The target is a bacterial four-helix bundle protein with this sequence: MAKINSFEEINAWKESRDFNKAIYELTNRGDFEKDFDLKRQIRRASVSISSNIAEGFERNTNREFIHFLYVSKASAGEVRSQLYLALDLGYLEKEEFIILKEKIENISKMLSGFIKYLDN

The starting binder is a nanobody (VHH) with this sequence: AVQLQASGGGFVQPGGSLRLSCAASGFTISNNNMGWFRQAPGKEREFVSYILSYEGSLYYADSVKGRFTISRDNSKNTVYLQMNSLRAEDTATYYCAKIRLLSFSRLRVTVDYWGQGTQVTVSS

Predicted structure:
Amino acid sequence: MAKINSFEEINAWKESRDFNKAIYELTNRGDFEKDFDLKRQIRRASVSISSNIAEGFERNTNREFIHFLYVSKASAGEVRSQLYLALDLGYLEKEEFIILKEKIENISKMLSGFIKYLDN
Amino acid sequence: AVQLQASGGGFVQPGGSLRLSCAASGFTISNNNMGWFRQAPGKEREFVSYILSYEGSLYYADSVKGRFTISRDNSKNTVYLQMNSLRAEDTATYYCAKIRLLSFSRLRVTVDYWGQGTQVTVSS
């Protein structure tokens, strides 16, 4: 059996990888870096997006994969909520918030599209 | 009704090239996973290449990698298999198919519809 597909090729995973880097850069900056609780929470939720894509991919069936993709989508929602809090606390500027919010919303749309494809 | 019409087979010398075509009707190839399979005399039908609707992802059997290229033309609702550097062991009846993924990660498929075969004969 020729297996040549890997989770690194999945666009939602690629985007979530880049997003993780952005969250770590953001949370190492200024007053955000000193808020250990929110920093830990948002990093965990962000990493969960990419981790669950990878874990679901390594499962044996599309049904299992879809389950993990829904977990990734839920984690994307959690990050989006936490970005509003970070904005309210002054940890990032409005323009930065808009950019990150659009990125996480795009990741969520990618996950939904991939779920529909797998469920086909 | 779903139909898959494969064509482009023939006789060719080792090292030569052929392009197979598979015209689909009754469904849209751009929204579906498609594949090429082949069956040599006395052997089981085997996977040659897949083209998936997800991102247009392409897959090849190890025996044909670097020599065969799958592609599609959505405006003609047609899938192609460009076969280069042909060898005697490529001699087979080639079938196009509409496939469905049972597992994306394992590339496990089932065939929803088989096309009629087209014969490729590579002889010295």

Residues are numbered sequentially along each chain, not by an antibody scheme. All structures and binding outcomes here are computed predictions, not measurements.

The site joins the target's N-terminal stretch, the segment from F57 to N62, and the C-terminal helix bearing F114, Y117 and L118. In the binder's CDR3, F104 rests against target F57, F114, Y117 and L118, while S103, S105 and R106 hydrogen-bond to the target backbone between F57 and N60. Binder N33 (CDR1), Y54 (CDR2) and L101 (CDR3) gather around target Y117. Elsewhere in CDR2, E55 and Y59 hydrogen-bond to target N11 and N5, respectively.

Each trial mutates the best design so far, called the reference, and is compared with it.

## Trial 1: Y54I

Y54I lowers predicted affinity relative to the reference. The binder's tyrosine lies against target F114 and Y117 and hydrogen-bonds to the backbone of target N11. The variant cannot be placed reliably, so its contacts are unknown, but a short, branched isoleucine probably makes a poor substitute for a ring beside aromatic partners. Y54 stays.

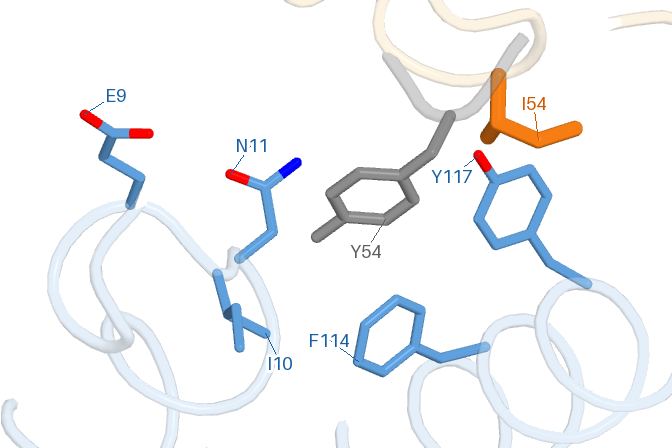
Y54I overlaid on the reference pose, with the old side chain gray, the new one orange, and target residues including N11, F114 and Y117 blue. The close-ups each come from a single predicted structure, whose polar contacts are dashed; the discussion ignores those that don't recur across predictions.

## Trial 2: S103D/R106T/R108Q

Once S103D/R106T/R108Q is introduced, the nanobody is predicted to bind more weakly. In the reference, all three CDR3 residues lie by target N60: S103 and R106 hydrogen-bond to it, and R108 grazes it. Binder R106 also bonds to the backbone of target E58. No dependable pose emerges for the variant. Making the loop more negative near that glutamate may hurt, though the mutations cannot be judged separately. None is kept.

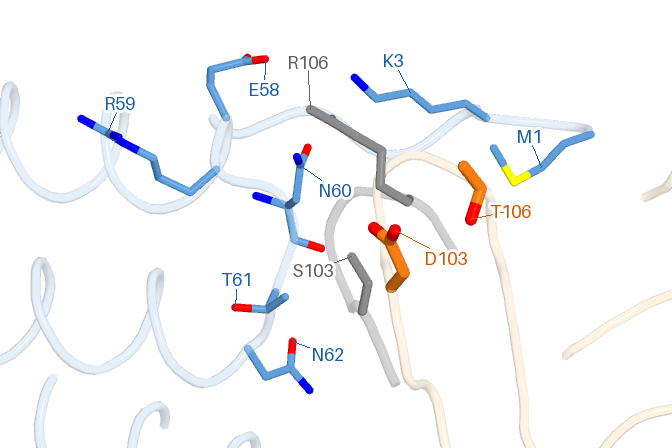
S103D and R106T overlaid on the reference pose, near target E58, R59 and N60.

## Trial 3: R100K

With R100K, modelled binding improves over the reference. The CDR3 arginine has no consistent partner, whereas lysine hydrogen-bonds to the backbone of target N120. Binder N33 gains packing against target Y117, and the backbones of binder L101 and L102 bond to target N62, although binder S105 loses its bond to target R59. The slimmer lysine may let the loop settle better while preserving its charge. R100K is carried forward.

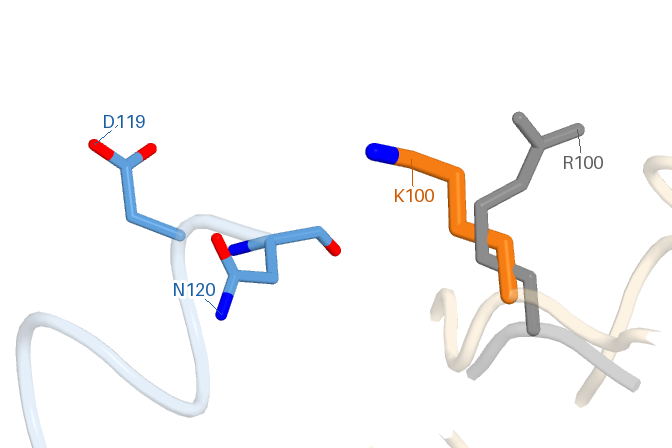
R100K beside target D119 and N120.

## Trial 4: L101H

L101H sharply reduces predicted affinity. The binder's leucine packs against target Y117 while its backbone bonds to target N62. With histidine, the placement of the binder becomes uncertain. A polar, rigid imidazole plausibly covers the tyrosine ring less well than leucine does. The reference keeps L101.

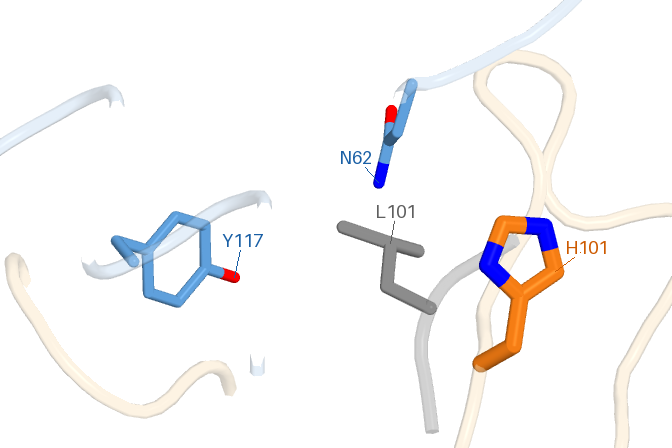
L101H overlaid on the reference pose, with target N62 and Y117.

## Trial 5: S57L

Once S57L is introduced, the nanobody is predicted to bind more tightly. Neither residue at this CDR2 position makes a lasting contact with the target. Elsewhere, binder E55 and L107 gain packing against target N11 and N5, respectively, while contacts with target I4 and a backbone bond to target N62 are lost. The benefit appears indirect, and these mixed changes do not clearly explain it. S57L joins the reference.

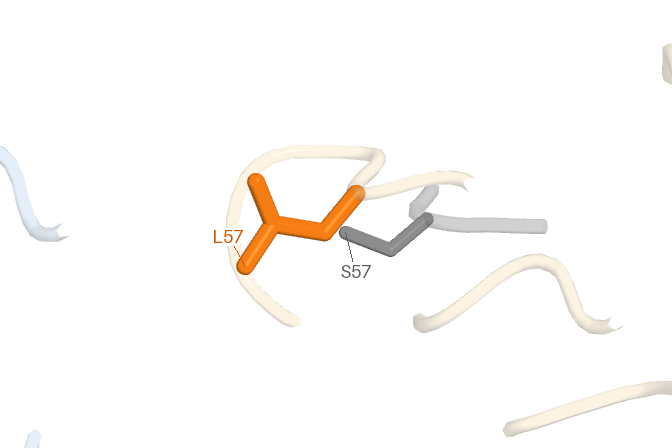
S57L, with no target residue near enough to be drawn.

## Trial 6: L107S

With L107S, computed binding deteriorates severely. This CDR3 leucine lies against target K3 and N5, whereas serine only brushes K3 and I4. Binder F104 also loses its contacts with target N5, and binder N33 its packing against target Y117. Leucine's nonpolar bulk may brace the loop against the target's N-terminal stretch. The mutation is dropped.

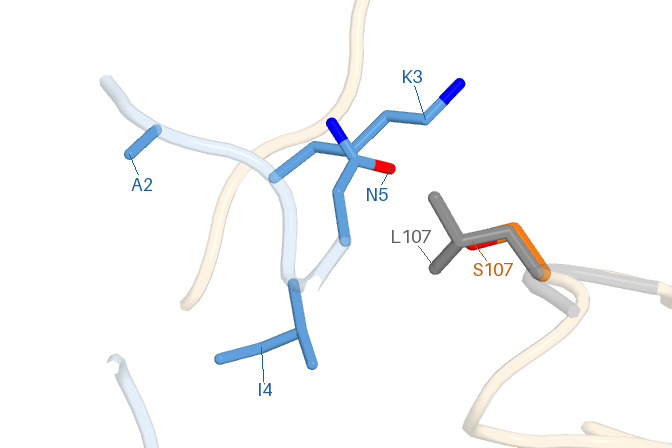
L107S beside target K3, I4 and N5.

## Trial 7: N33F

The N33F variant has far lower predicted affinity than the reference. Binder N33 both hydrogen-bonds to and packs against target Y117, and the variant yields no trustworthy pose. Phenylalanine's side chain cannot make that bond and may be too large for the space beside the tyrosine. N33 is retained.

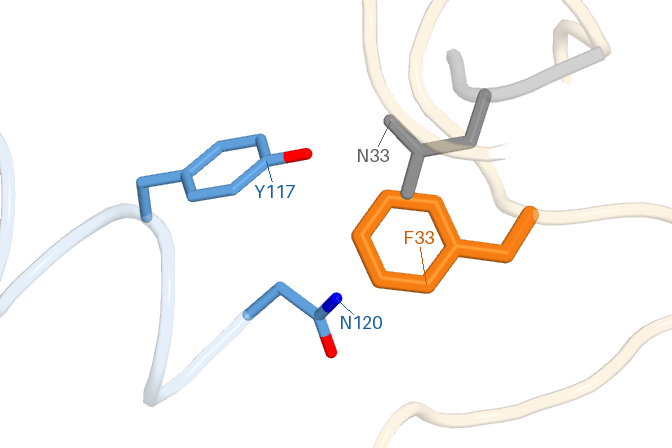
N33F with target Y117 and N120.

## Trial 8: S103N

Once S103N is introduced, predicted binding is neither tighter nor weaker. Asparagine makes the same kind of hydrogen bond to the backbone of target N60 as serine, which suggests that either small polar side chain serves here. Binder F104 loses its packing against target N5 at no evident cost. The reference is unchanged.

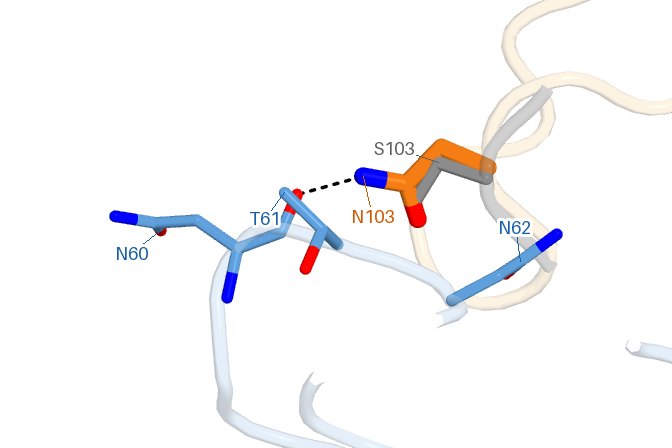
S103N beside target N60, T61 and N62.

## Trial 9: L102I

With L102I, modelled binding holds about steady. Binder L102 hydrogen-bonds to target N62 through its backbone, while isoleucine makes only glancing contact there. Neither side chain packs substantially against the target, which may be why the swap matters little. The reference keeps leucine.

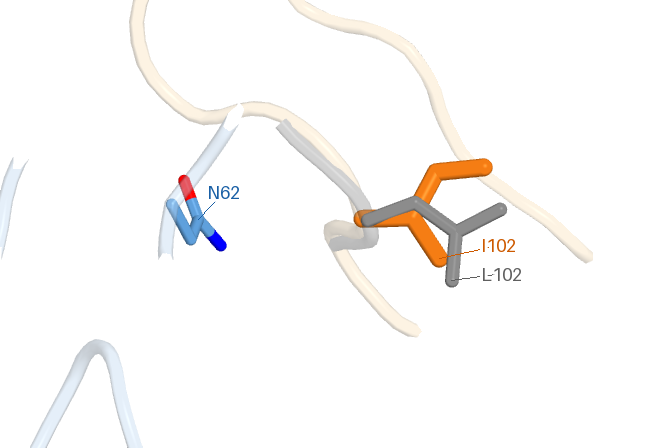
L102I next to target N62.

## Trial 10: S105R

S105R greatly decreases predicted affinity. The binder's serine sits against target F57 and hydrogen-bonds to the backbones of target F57 and R59. Arginine gives up those bonds, packs against target F57 and E58, and forms a salt bridge with the latter.

The pose also shifts: binder L57 and L58 meet the target's N-terminal residues, while binder Y59 leaves target N5 and binder E55 stops packing against target N11. The salt bridge apparently cannot repay the loss of a small residue's close fit. S105 stays.

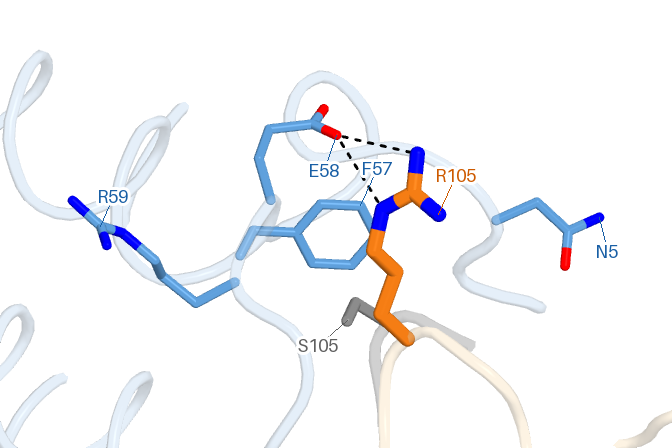
S105R with target N5, F57, E58 and R59.

## Trial 11: N33I/K100Y/R108T

Once N33I/K100Y/R108T is introduced, the nanobody becomes a much weaker binder in the prediction, and its pose is unresolved. In the reference, binder N33 bonds to target Y117, while binder K100 and R108 only skim target N120 and N60. Losing the N33 hydrogen bond would fit the N33F result, but the other mutations may contribute. All are discarded.

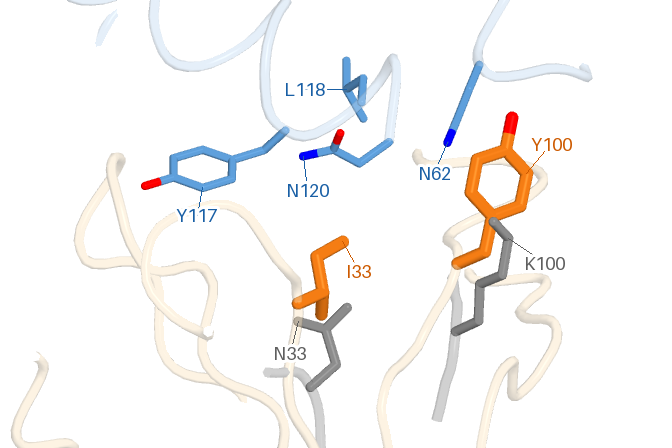
N33I and K100Y near target N62, Y117, L118 and N120.

## Trial 12: Y54F

With Y54F, predicted binding improves. Phenylalanine preserves the packing against target F114 and Y117, and the tyrosine it replaces makes no hydrogen bond to the target in the current reference. Shedding an unpartnered hydroxyl may suit this nonpolar patch, even though binder E55 loses a hydrogen bond to target N11. Read alongside Y54I, this suggests that the ring is what matters. Y54F is carried forward.

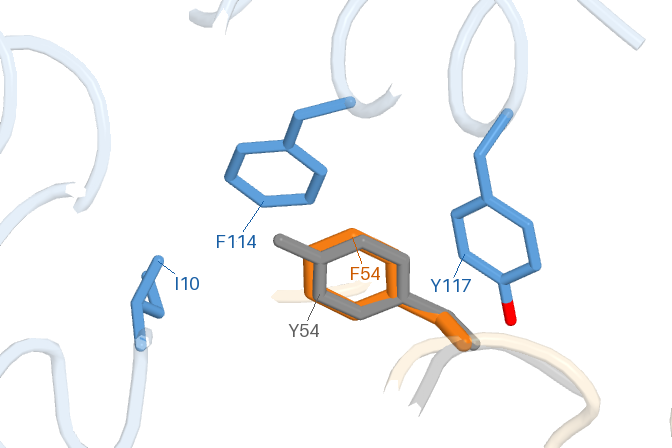
Y54F beside target I10, F114 and Y117.

## Trial 13: S53R/Y59H/S103T

The S53R/Y59H/S103T variant falls far below the reference in predicted affinity. In CDR2, R53 packs against target Y117, which serine only grazes, but binder N33 and L101 lose their packing on that ring. Binder H59 rests on target I4, giving up the tyrosine's bond and packing with target N5. Binder position 103 stays in light contact with target N60 and N62. Crowding at Y117 and release of N5 are both plausible causes, and this trial cannot separate them. The reference stands.

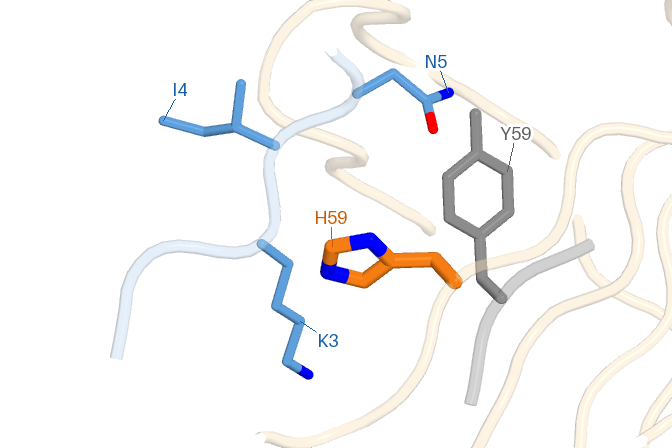
Y59H with target K3, I4 and N5.

## Trial 14: L107T

Once L107T is introduced, the nanobody is expected to bind far more weakly. Leucine packs against target N5, whereas threonine finds no stable contact, and new packing of binder Y59 against target I4 does not compensate. As with serine, a short polar side chain seems unable to fill this space. L107 stays.

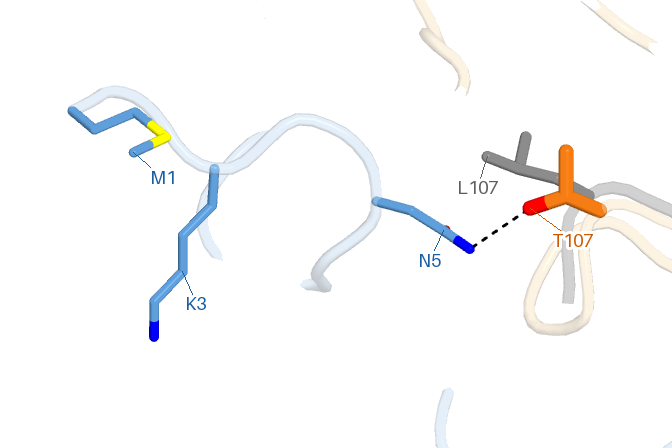
L107T near target M1, K3 and N5.

## Trial 15: L52F/S105Y/L107I

With L52F/S105Y/L107I, computed binding deteriorates greatly, and no reliable pose is found. In the reference, binder L52 brushes target Y117, binder S105 bonds to the backbone of target F57, and binder L107 rests on target N5. Bulk at 105 and branching near the backbone at 107 recall S105R and L107T, but no single mutation can be blamed. None is kept.

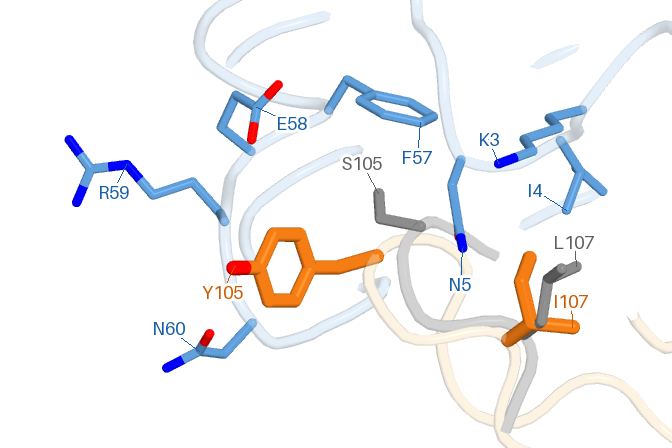
S105Y and L107I with target residues including K3, N5, F57 and E58.

## Trial 16: I29V/L58T/S103N

I29V/L58T/S103N raises predicted affinity over the reference. Binder positions 29 (CDR1) and 58 (CDR2) have no persistent target contact before or after. Binder N103 hydrogen-bonds to the backbone of target N60, which serine by now touches only lightly. Binder F54 gains packing against target I10, and binder F47 and L107 against target K3. Since S103N alone is neutral in an earlier reference, the gain belongs to the combination, which is carried forward.

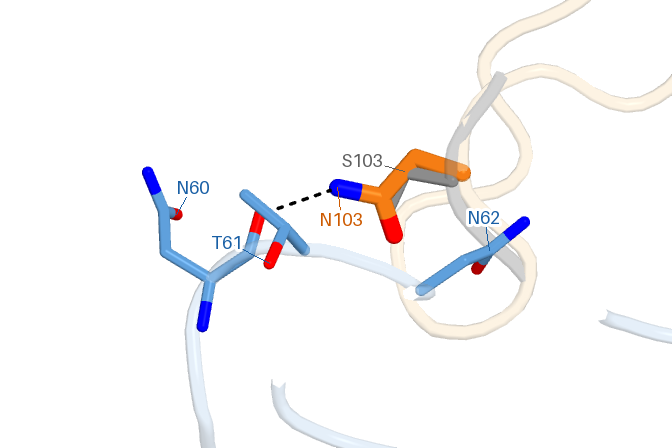
S103N in the triple variant, beside target N60, T61 and N62.

## The final design

The best design overall carries I29V/Y54F/S57L/L58T/R100K/S103N. It has a confidently modelled interface and is predicted to bind far better than the starting nanobody.

Its sequence is: AVQLQASGGGFVQPGGSLRLSCAASGFTVSNNNMGWFRQAPGKEREFVSYILSFEGLTYYADSVKGRFTISRDNSKNTVYLQMNSLRAEDTATYYCAKIKLLNFSRLRVTVDYWGQGTQVTVSS

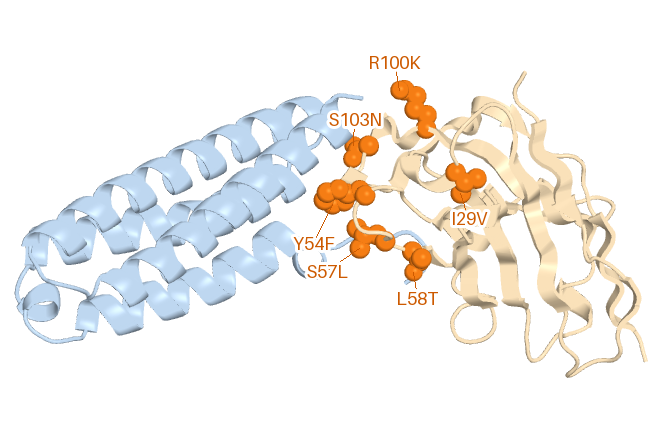
The final complex, with the target pale blue, the binder pale orange, and side chains that differ from the start as orange spheres.

The predictions favor a binder that covers the target's aromatic patch with nonpolar side chains. Binder F104, never mutated here, lies against target I10, F57, F65, F114, Y117 and L118. Around target Y117, the preferred binder residues are an aromatic ring at 54, with phenylalanine the best tried, leucine at 101, and a small hydrogen-bonding asparagine at 33.

Along the target backbone from F57 to N60, they favor compact polar binder residues, serine at 105 and serine or asparagine at 103, with R106 adding a bond to the backbone of target E58. At the target's N-terminal stretch, binder 107 needs leucine's reach, and binder Y59 holds target N5, although Y59 and R106 are tested only in combinations. At the binder's margins, lysine is preferred to arginine at 100, and leucine to serine at 57.

The changes to avoid, by these predictions, are nonpolar replacements at binder 33, loss of the ring at 54, histidine at 101, bulk at 105 even when it brings a salt bridge, and short polar side chains at 107.